# Shaping a minibinder against a Bdellovibrio TetR family regulator

The target is the sequence, possibly a single domain, of a Bdellovibrio protein annotated as containing a TetR family transcriptional regulator C-terminal domain. The site is mostly helical, with short loops, and mixes nonpolar side chains with many charged ones.

Target sequence: MEKMNTAKVSELNGLQGIFGFLRLISKSVDSKRLGEHLRWLGTEAEDPKVRKKVASYFAETRRIFYRLTQEAIANRELKAGLDAEDLAMTLEALVQGSIFQFGFLNEKNIERHLTNRISSVLQPYLITRPAITTK

Starting binder, a helical design of 66 residues: MSSSVSSLAREILRAAALRISLLADFGASEEEAEELIEAVAEELDEEEAEVFEEFLEEFEEERRRR

Modelled complex:
């Protein structure tokens, strides 16, 4: 597997698409001022206009995870029968929670941090490829 | 149609632009926003960057019209 994914955004699909999306999310996180921005988000959450815009961002990212998850299932990269909508909600929540926690941890690489967390959650759902092959 | 950015790619680029717009709404400076825009754009080819910039402009227009 290529390291962290270098594919064009237009080529993202399925499982590698999930990780490519994480790379772009990582580029849009301002780690130098992350704590300050997280404080503002919490303070502004009571303003209805701000809540709506933030909710839109979460909904759009969940939609992207949903489509990528559906593709991964169709590509036989993830187990058939998964609830793609529920998994997309889980991935979105994990990404946002991981970004929040990153601001308080001594981690140096946001992309690696997100990749590790998402990989761990997806592990049980991967269609097995390790040392066992059937032909 | 031309060699266009896919529907999914458009959604991804929109989400990136929306996040940067939110940070600007929360008081991120123009310099901070430009740094993030450049970081995202470095991952994009020319057509993708053009779509990304269109979304950035749309969100900027919305901010100015309130």
């Amino acid at each position: 597997m290529e390291k962290m994914n270098t594919a064009k955004v237009s080529e993202l699909n399925g499982l590698q698409g999930i990780f490519g999306f994480l790379r772009l999310i990582s580029k849009s996180v301002d780690s130098k001022r992350l704590g300050e921005h997280l404080r503002w988000l919490g303070t502004e959450a009571e303003d209805p206009k701000v809540r709506k815009k933030v909710a839109s961002y979460f909904a759009e990212t969940r939609r992207i995870f949903y489509r990528l998850t559906q593709e991964a299932i169709a590509n036989r990269e993830l187990k058939a029968g998964l609830d793609a909508e529920d998994l997309a909600m889980t991935l979105e929540a994990l990404v946002q929670g991981s970004i929040f926690q990153f601001g308080f941890l001594n981690e140096k690489n946001i992309e690696r941090h997100l990749t590790n967390r998402i990989s761990s959650v997806l592990q049980p759902y991967l269609i097995t490829r390790p040392a066992i092959t059937t032909k | 149609m031309s060699s266009s950015v896919s529907s999914l790619a458009r959604e991804i680029l929109r989400a990136a632009a929306l996040r940067i717009s939110l940070l600007a709404d929360f008081g991120a400076s123009e310099e901070e926003a430009e740094e993030l825009i450049e970081a995202v754009a470095e991952e994009l080819d020319e057509e993708e960057a053009e779509v990304f910039e269109e979304f950035l402009e749309e969100f900027e227009e919305e901010r100015r019209r309130r």

No experiment stands behind the structures or outcomes here; all are computed predictions. Each round makes one change to the binder's parent sequence, meaning the best design so far, and is judged against it.

## Round 1: binder Leu36

Asparagine goes in place of Leu36, which rests against target Ser28 and Asp30 from the binder's second helix. Introduced into this binder, the change is a predicted improvement for binding.

Asn36 stays against Ser28 and hydrogen-bonds to the target backbone at Lys27 and Asp30. An amide probably suits these exposed polar groups better than leucine, which cannot hydrogen-bond through its side chain. Binder Arg19, Ile20 and Arg66 also gain contacts, although Glu35 loses its salt bridge to target Lys32. Asn36 joins the parent sequence.

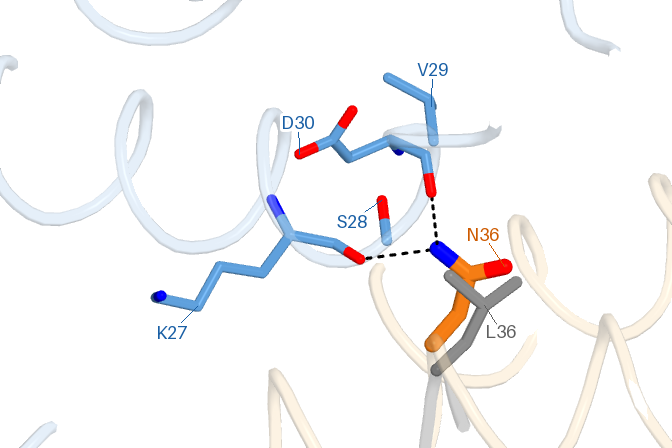
Asparagine in place of Leu36 near target Lys27, Ser28 and Asp30, with the old side chain gray, the new one orange and target residues blue. Throughout, dashed lines are the polar contacts of just the one model drawn; only those that persist from model to model count as bonds in the text.

## Round 2: binder Asp45

Serine goes in place of Asp45, a loop residue that forms a salt bridge with target Lys8. If this change is made, predicted binding is comparable.

Ser45 still touches Lys8 without the charge pairing, and binder Glu48 gains a hydrogen bond to target Ser10 while leaving Lys8. The salt bridge appears dispensable, as solvent-exposed ones often are. The parent keeps Asp45.

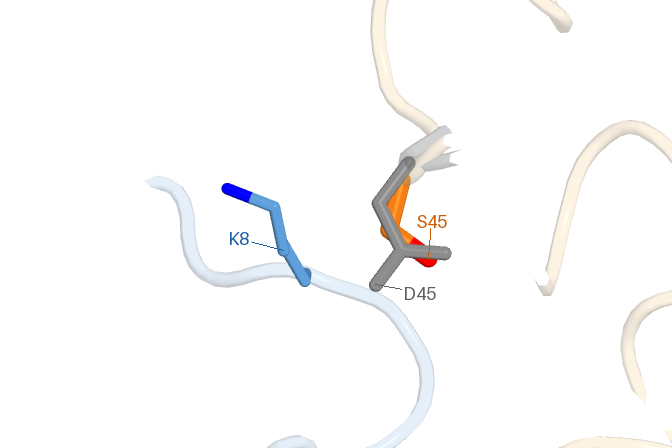
Serine in place of Asp45, beside target Lys8.

## Round 3: binder Phe26

Glycine goes in place of Phe26, whose ring, in the first helix, lies against target His37, Leu41, Glu44 and Val50. The variant's modelled interaction gains strength over the parent.

The Gly26 backbone hydrogen-bonds to His37. Binder Ala28 and Glu32 now reach that histidine too, and Leu22 meets target Leu41. The bulky ring may have been preventing a closer fit. Gly26 is carried forward with Asn36.

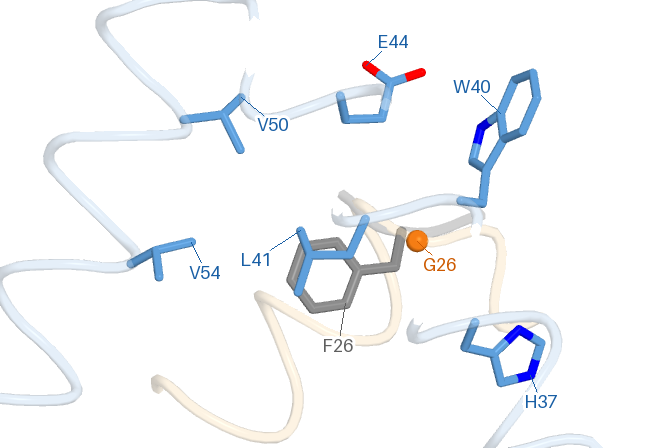
Glycine in place of Phe26, with target His37, Leu41, Glu44 and Val50.

## Round 4: binder Leu44

Proline goes in place of Leu44, which contacts target Val9 from the loop after the second helix. Swapped into the parent, it severely impairs predicted binding.

The variant cannot be placed reliably on the target, so there are no new contacts to interpret. Proline removes leucine's nonpolar reach and restricts the backbone, and either could disturb this loop. Leu44 stays.

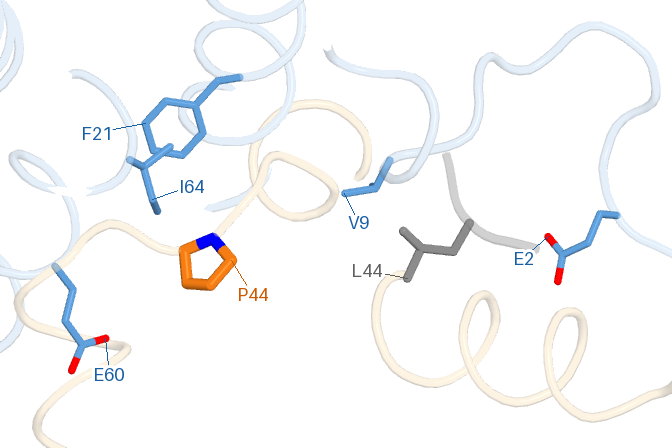
Proline in place of Leu44, overlaid on the parent's pose, with target Val9, Phe21 and Ile64.

## Round 5: binder Ala15

Glycine goes in place of Ala15, which only grazes target Tyr57, Glu60 and Ile64. The prediction is that this does nothing to binding.

Gly15 retains just a faint contact with Tyr57. The methyl group probably contributes too little to be missed. The parent is unchanged.

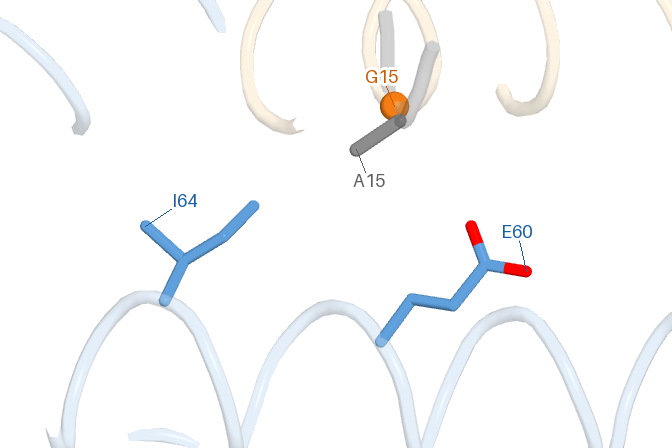
Glycine in place of Ala15, near target Glu60 and Ile64.

## Round 6: binder Leu18

Methionine goes in place of Leu18, which lies against target Lys53 and Tyr57. The computed complex is likely no different in strength from the parent's.

Met18 keeps Tyr57 and lets go of Lys53, suggesting that another nonpolar side chain on the tyrosine serves equally well. Leu18 is retained.

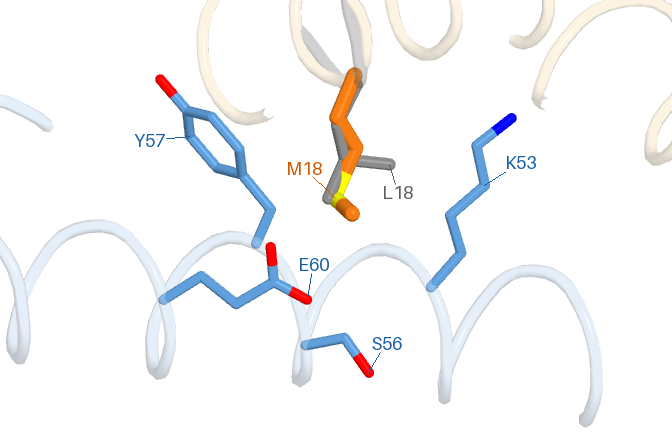
Methionine in place of Leu18, with target Lys53 and Tyr57.

## Round 7: binder Ile20

Glutamine goes in place of Ile20, which sits against target Ser28. This change is a predicted setback for binding.

Gln20 hydrogen-bonds to the Ser28 backbone. Binder Asn36 shifts to that backbone as well, abandoning target Lys27 and Asp30, and binder Glu32 loses its bond to target Ser31. The new hydrogen bond seems to come at the cost of a better arrangement nearby. Ile20 stays.

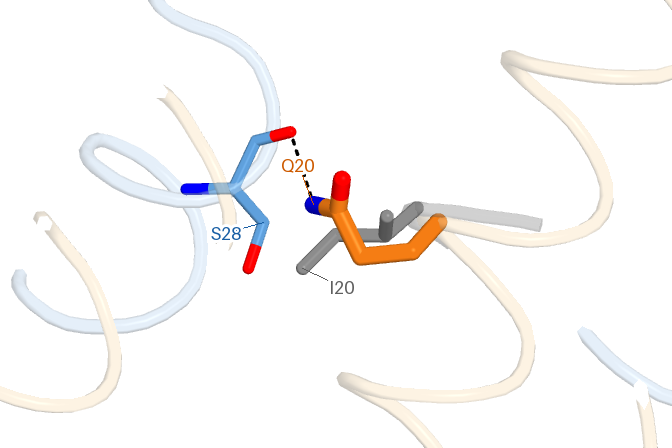
Glutamine in place of Ile20, beside target Ser28.

## Round 8: binder Leu44

Glycine goes in place of Leu44, removing the side chain that meets target Val9. With this change, binding is expected to be poorer.

Gly44 only brushes target Lys8 and Val9, and farther away binder Glu62 loses its salt bridge to target Lys53. Since both glycine and proline fare badly, leucine probably supplies useful nonpolar contact, a suitable loop shape, or both. The parent keeps it.

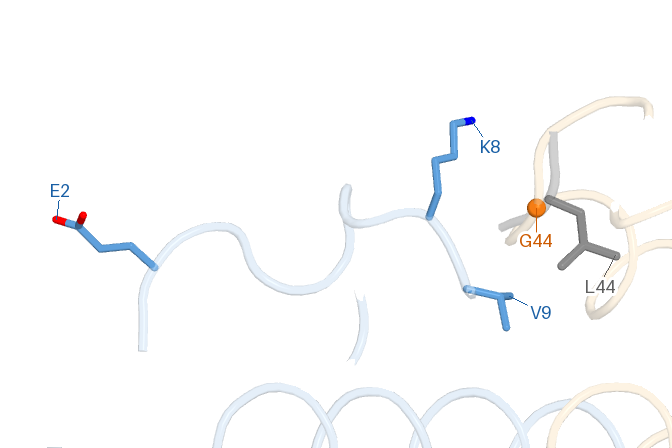
Glycine in place of Leu44, near target Lys8 and Val9.

## Round 9: binder Leu22

Methionine goes in place of Leu22, which nestles among target Leu41, Lys53, Val54 and Tyr57. The modelled interaction keeps the strength of the parent's.

Met22 meets the same residues, so this largely nonpolar patch appears to accept a flexible side chain of similar size. Leu22 remains.

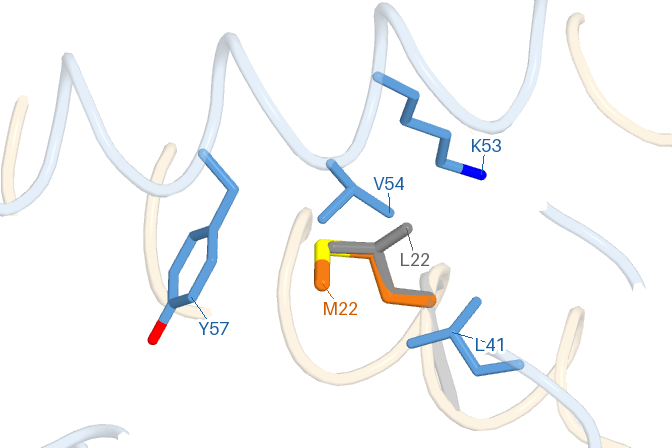
Methionine in place of Leu22, among target Leu41, Lys53, Val54 and Tyr57.

## Round 10: binder Ala28

Leucine goes in place of Ala28, a loop residue touching target His37. Swapped into the parent, it does not alter predicted binding.

Leu28 also touches His37, but its extra bulk finds no new partner. Binder Glu32 loses its bond to target Ser31 at no evident cost. Ala28 is kept.

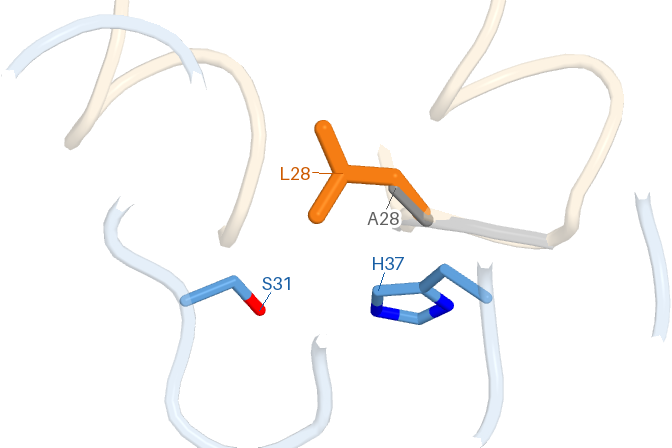
Leucine in place of Ala28, with target Ser31 and His37.

## Round 11: binder Arg14

Lysine goes in place of Arg14, which forms a salt bridge with target Glu60. The prediction shows no real effect on binding.

Lys14 hardly reaches Glu60, and binder Glu11 now sits near that like charge. Evidently the model depends little on this salt bridge. The parent is unchanged.

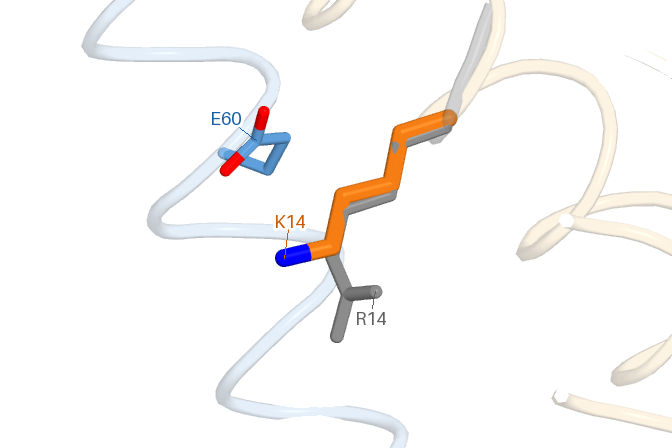
Lysine in place of Arg14, near target Glu60.

## Round 12: binder Leu22

Isoleucine goes in place of Leu22, against target Leu41, Lys53, Val54 and Tyr57. The resulting complex is predicted to be about as tight as the parent's.

Ile22 preserves all these contacts. Together with the methionine result, this suggests that nonpolar bulk matters more here than branching. Leu22 stays.

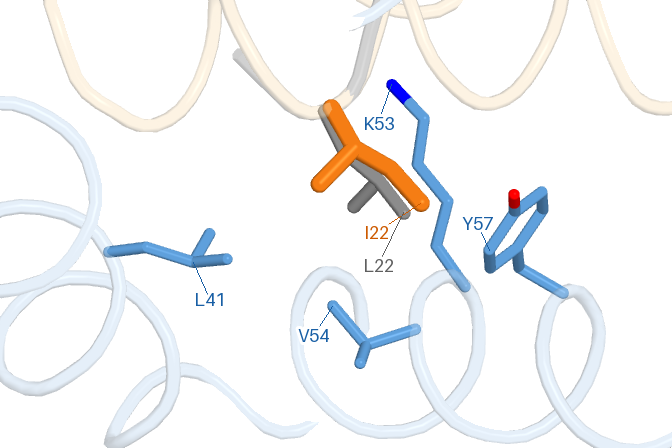
Isoleucine in place of Leu22, among target Leu41, Lys53, Val54 and Tyr57.

## Round 13: binder Leu18

Phenylalanine goes in place of Leu18, the neighbor of target Lys53 and Tyr57. In this binder, it is a neutral change for predicted binding.

The ring keeps both partners and extends to target Ser56 and Glu60, while binder Leu22 loses target Val54. The added contacts are with polar residues and may be worth little. Tyr57 is the partner common to every side chain tried here. Leu18 is retained.

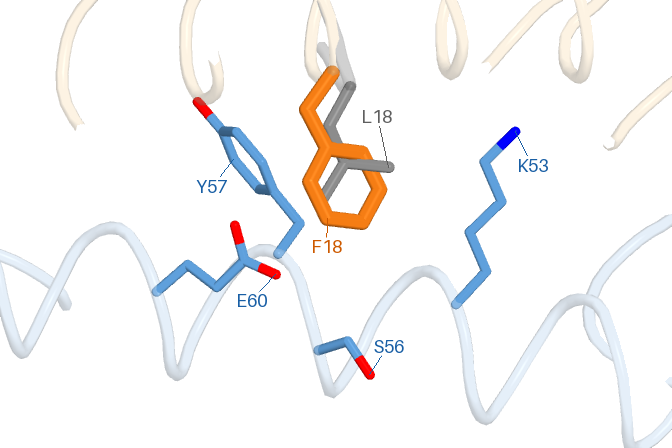
Phenylalanine in place of Leu18, with target Lys53, Ser56, Tyr57 and Glu60.

## Round 14: binder Asp45

Serine goes in place of Asp45 again, now in the parent carrying Gly26, where the aspartate still pairs with target Lys8. Binding is expected to be comparable.

This time Ser45 leaves Lys8 and only skims target Thr6 and Ala7. The salt bridge thus looks optional in both backgrounds. Asp45 remains.

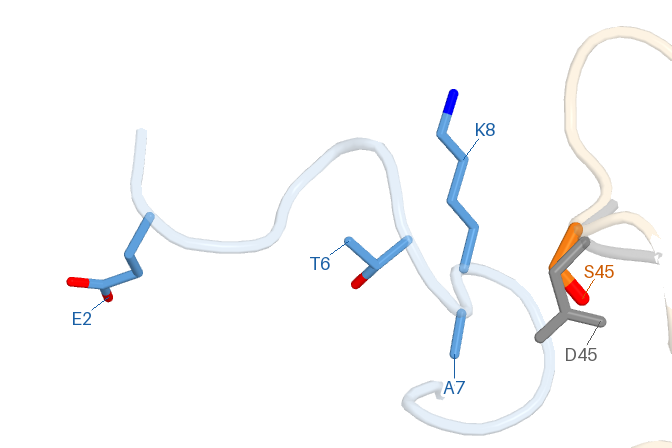
Serine in place of Asp45, near target Thr6, Ala7 and Lys8.

## Round 15: binder Leu8

Glycine goes in place of Leu8, which leans on target Arg67 and Leu68 early in the first helix. The computed interaction holds the parent's strength.

The Gly8 backbone hydrogen-bonds to Arg67, while binder Ser7 loses its own bond to that arginine and binder Ile12 gains target Leu12. These exchanges may offset the missing side chain. The parent keeps Leu8.

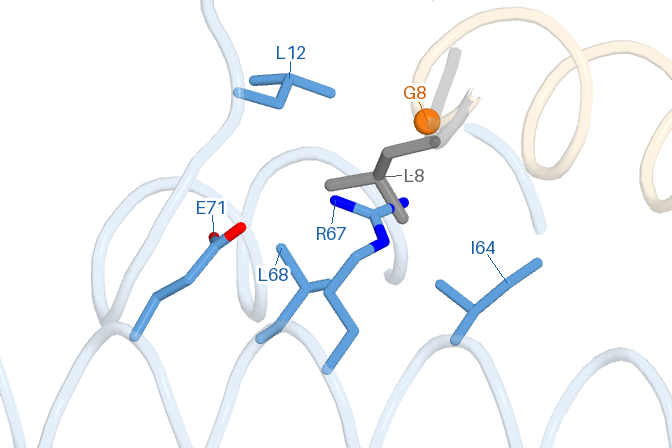
Glycine in place of Leu8, with target Leu12, Arg67 and Leu68.

## Round 16: binder Leu13

Isoleucine goes in place of Leu13, which contacts target Val9. The swap leaves predicted binding essentially unaltered.

Ile13 keeps Val9, as fits a similar nonpolar side chain. Binder Gly26 and Glu32 lose their bonds to target His37 and Ser31, respectively, so neither bond seems essential. Leu13 stays.

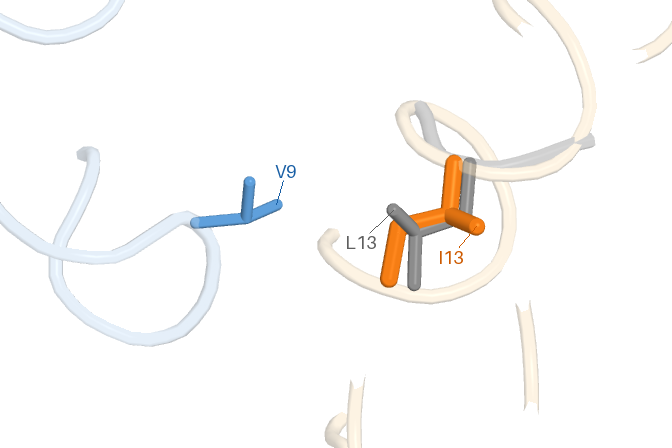
Isoleucine in place of Leu13, beside target Val9.

## Round 17: binder Glu32

Asparagine goes in place of Glu32, in the second helix, which hydrogen-bonds to target Ser31 and His37 and forms a salt bridge with target Arg33. The prediction is that this reduces binding.

Shorter and uncharged, Asn32 makes only glancing contact with target Asp30 and Arg33. Binder Asn36 also loses its bond to the Asp30 backbone. Because the Ser31 bond disappears harmlessly in other rounds, losing Arg33 and His37 is the likelier cause. Glu32 is kept.

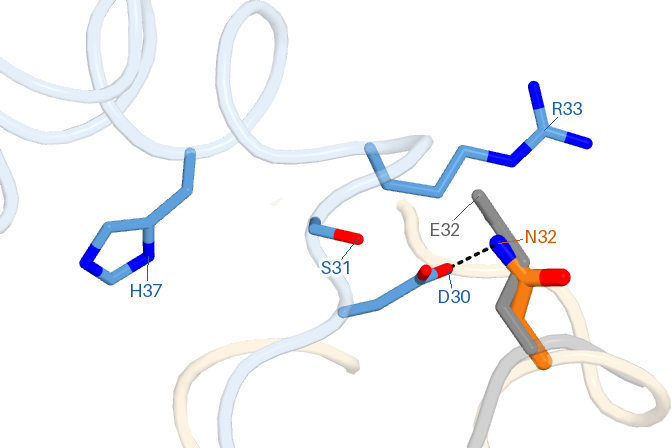
Asparagine in place of Glu32, with target Asp30, Ser31, Arg33 and His37.

## What this target wants from a binder

The best design carries asparagine in place of Leu36 and glycine in place of Phe26. Its interface is modelled with confidence, and its predicted binding is far better than the starting design's.

Final sequence: MSSSVSSLAREILRAAALRISLLADGGASEEEAEENIEAVAEELDEEEAEVFEEFLEEFEEERRRR

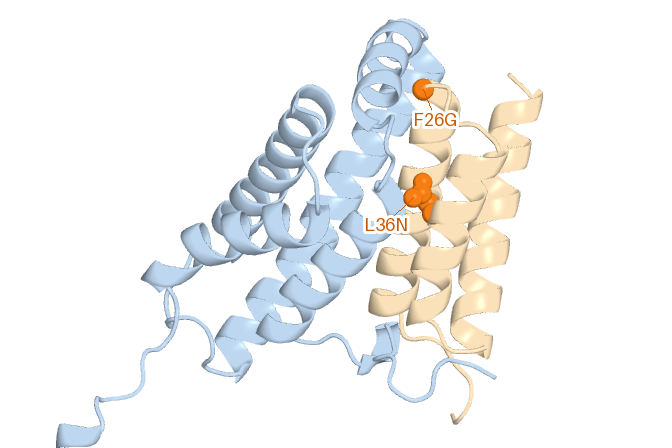
The final complex, with the target pale blue, the binder pale orange and side chains that differ from the start as orange spheres.

The predictions favor a close, polar fit along the target from Lys27 to His37. On the binder, that means asparagine at 36 to bond with the target backbone, glycine rather than a bulky ring at 26, and glutamate at 32 to reach target Arg33 and His37. Beside them, nonpolar isoleucine is preferred to glutamine at 20.

They also favor keeping binder Leu44 against target Val9. The other nonpolar contacts tested are forgiving about shape: binder position 13 takes leucine or isoleucine, 18 takes leucine, methionine or phenylalanine, and 22 takes leucine, methionine or isoleucine. The side chains of binder Leu8 and Ala15, and the salt bridges of Arg14 and Asp45, each appear dispensable.

The changes to avoid, by these predictions, are proline above all or glycine at 44, a short neutral side chain at 32, and new hydrogen bonds that displace those of Asn36.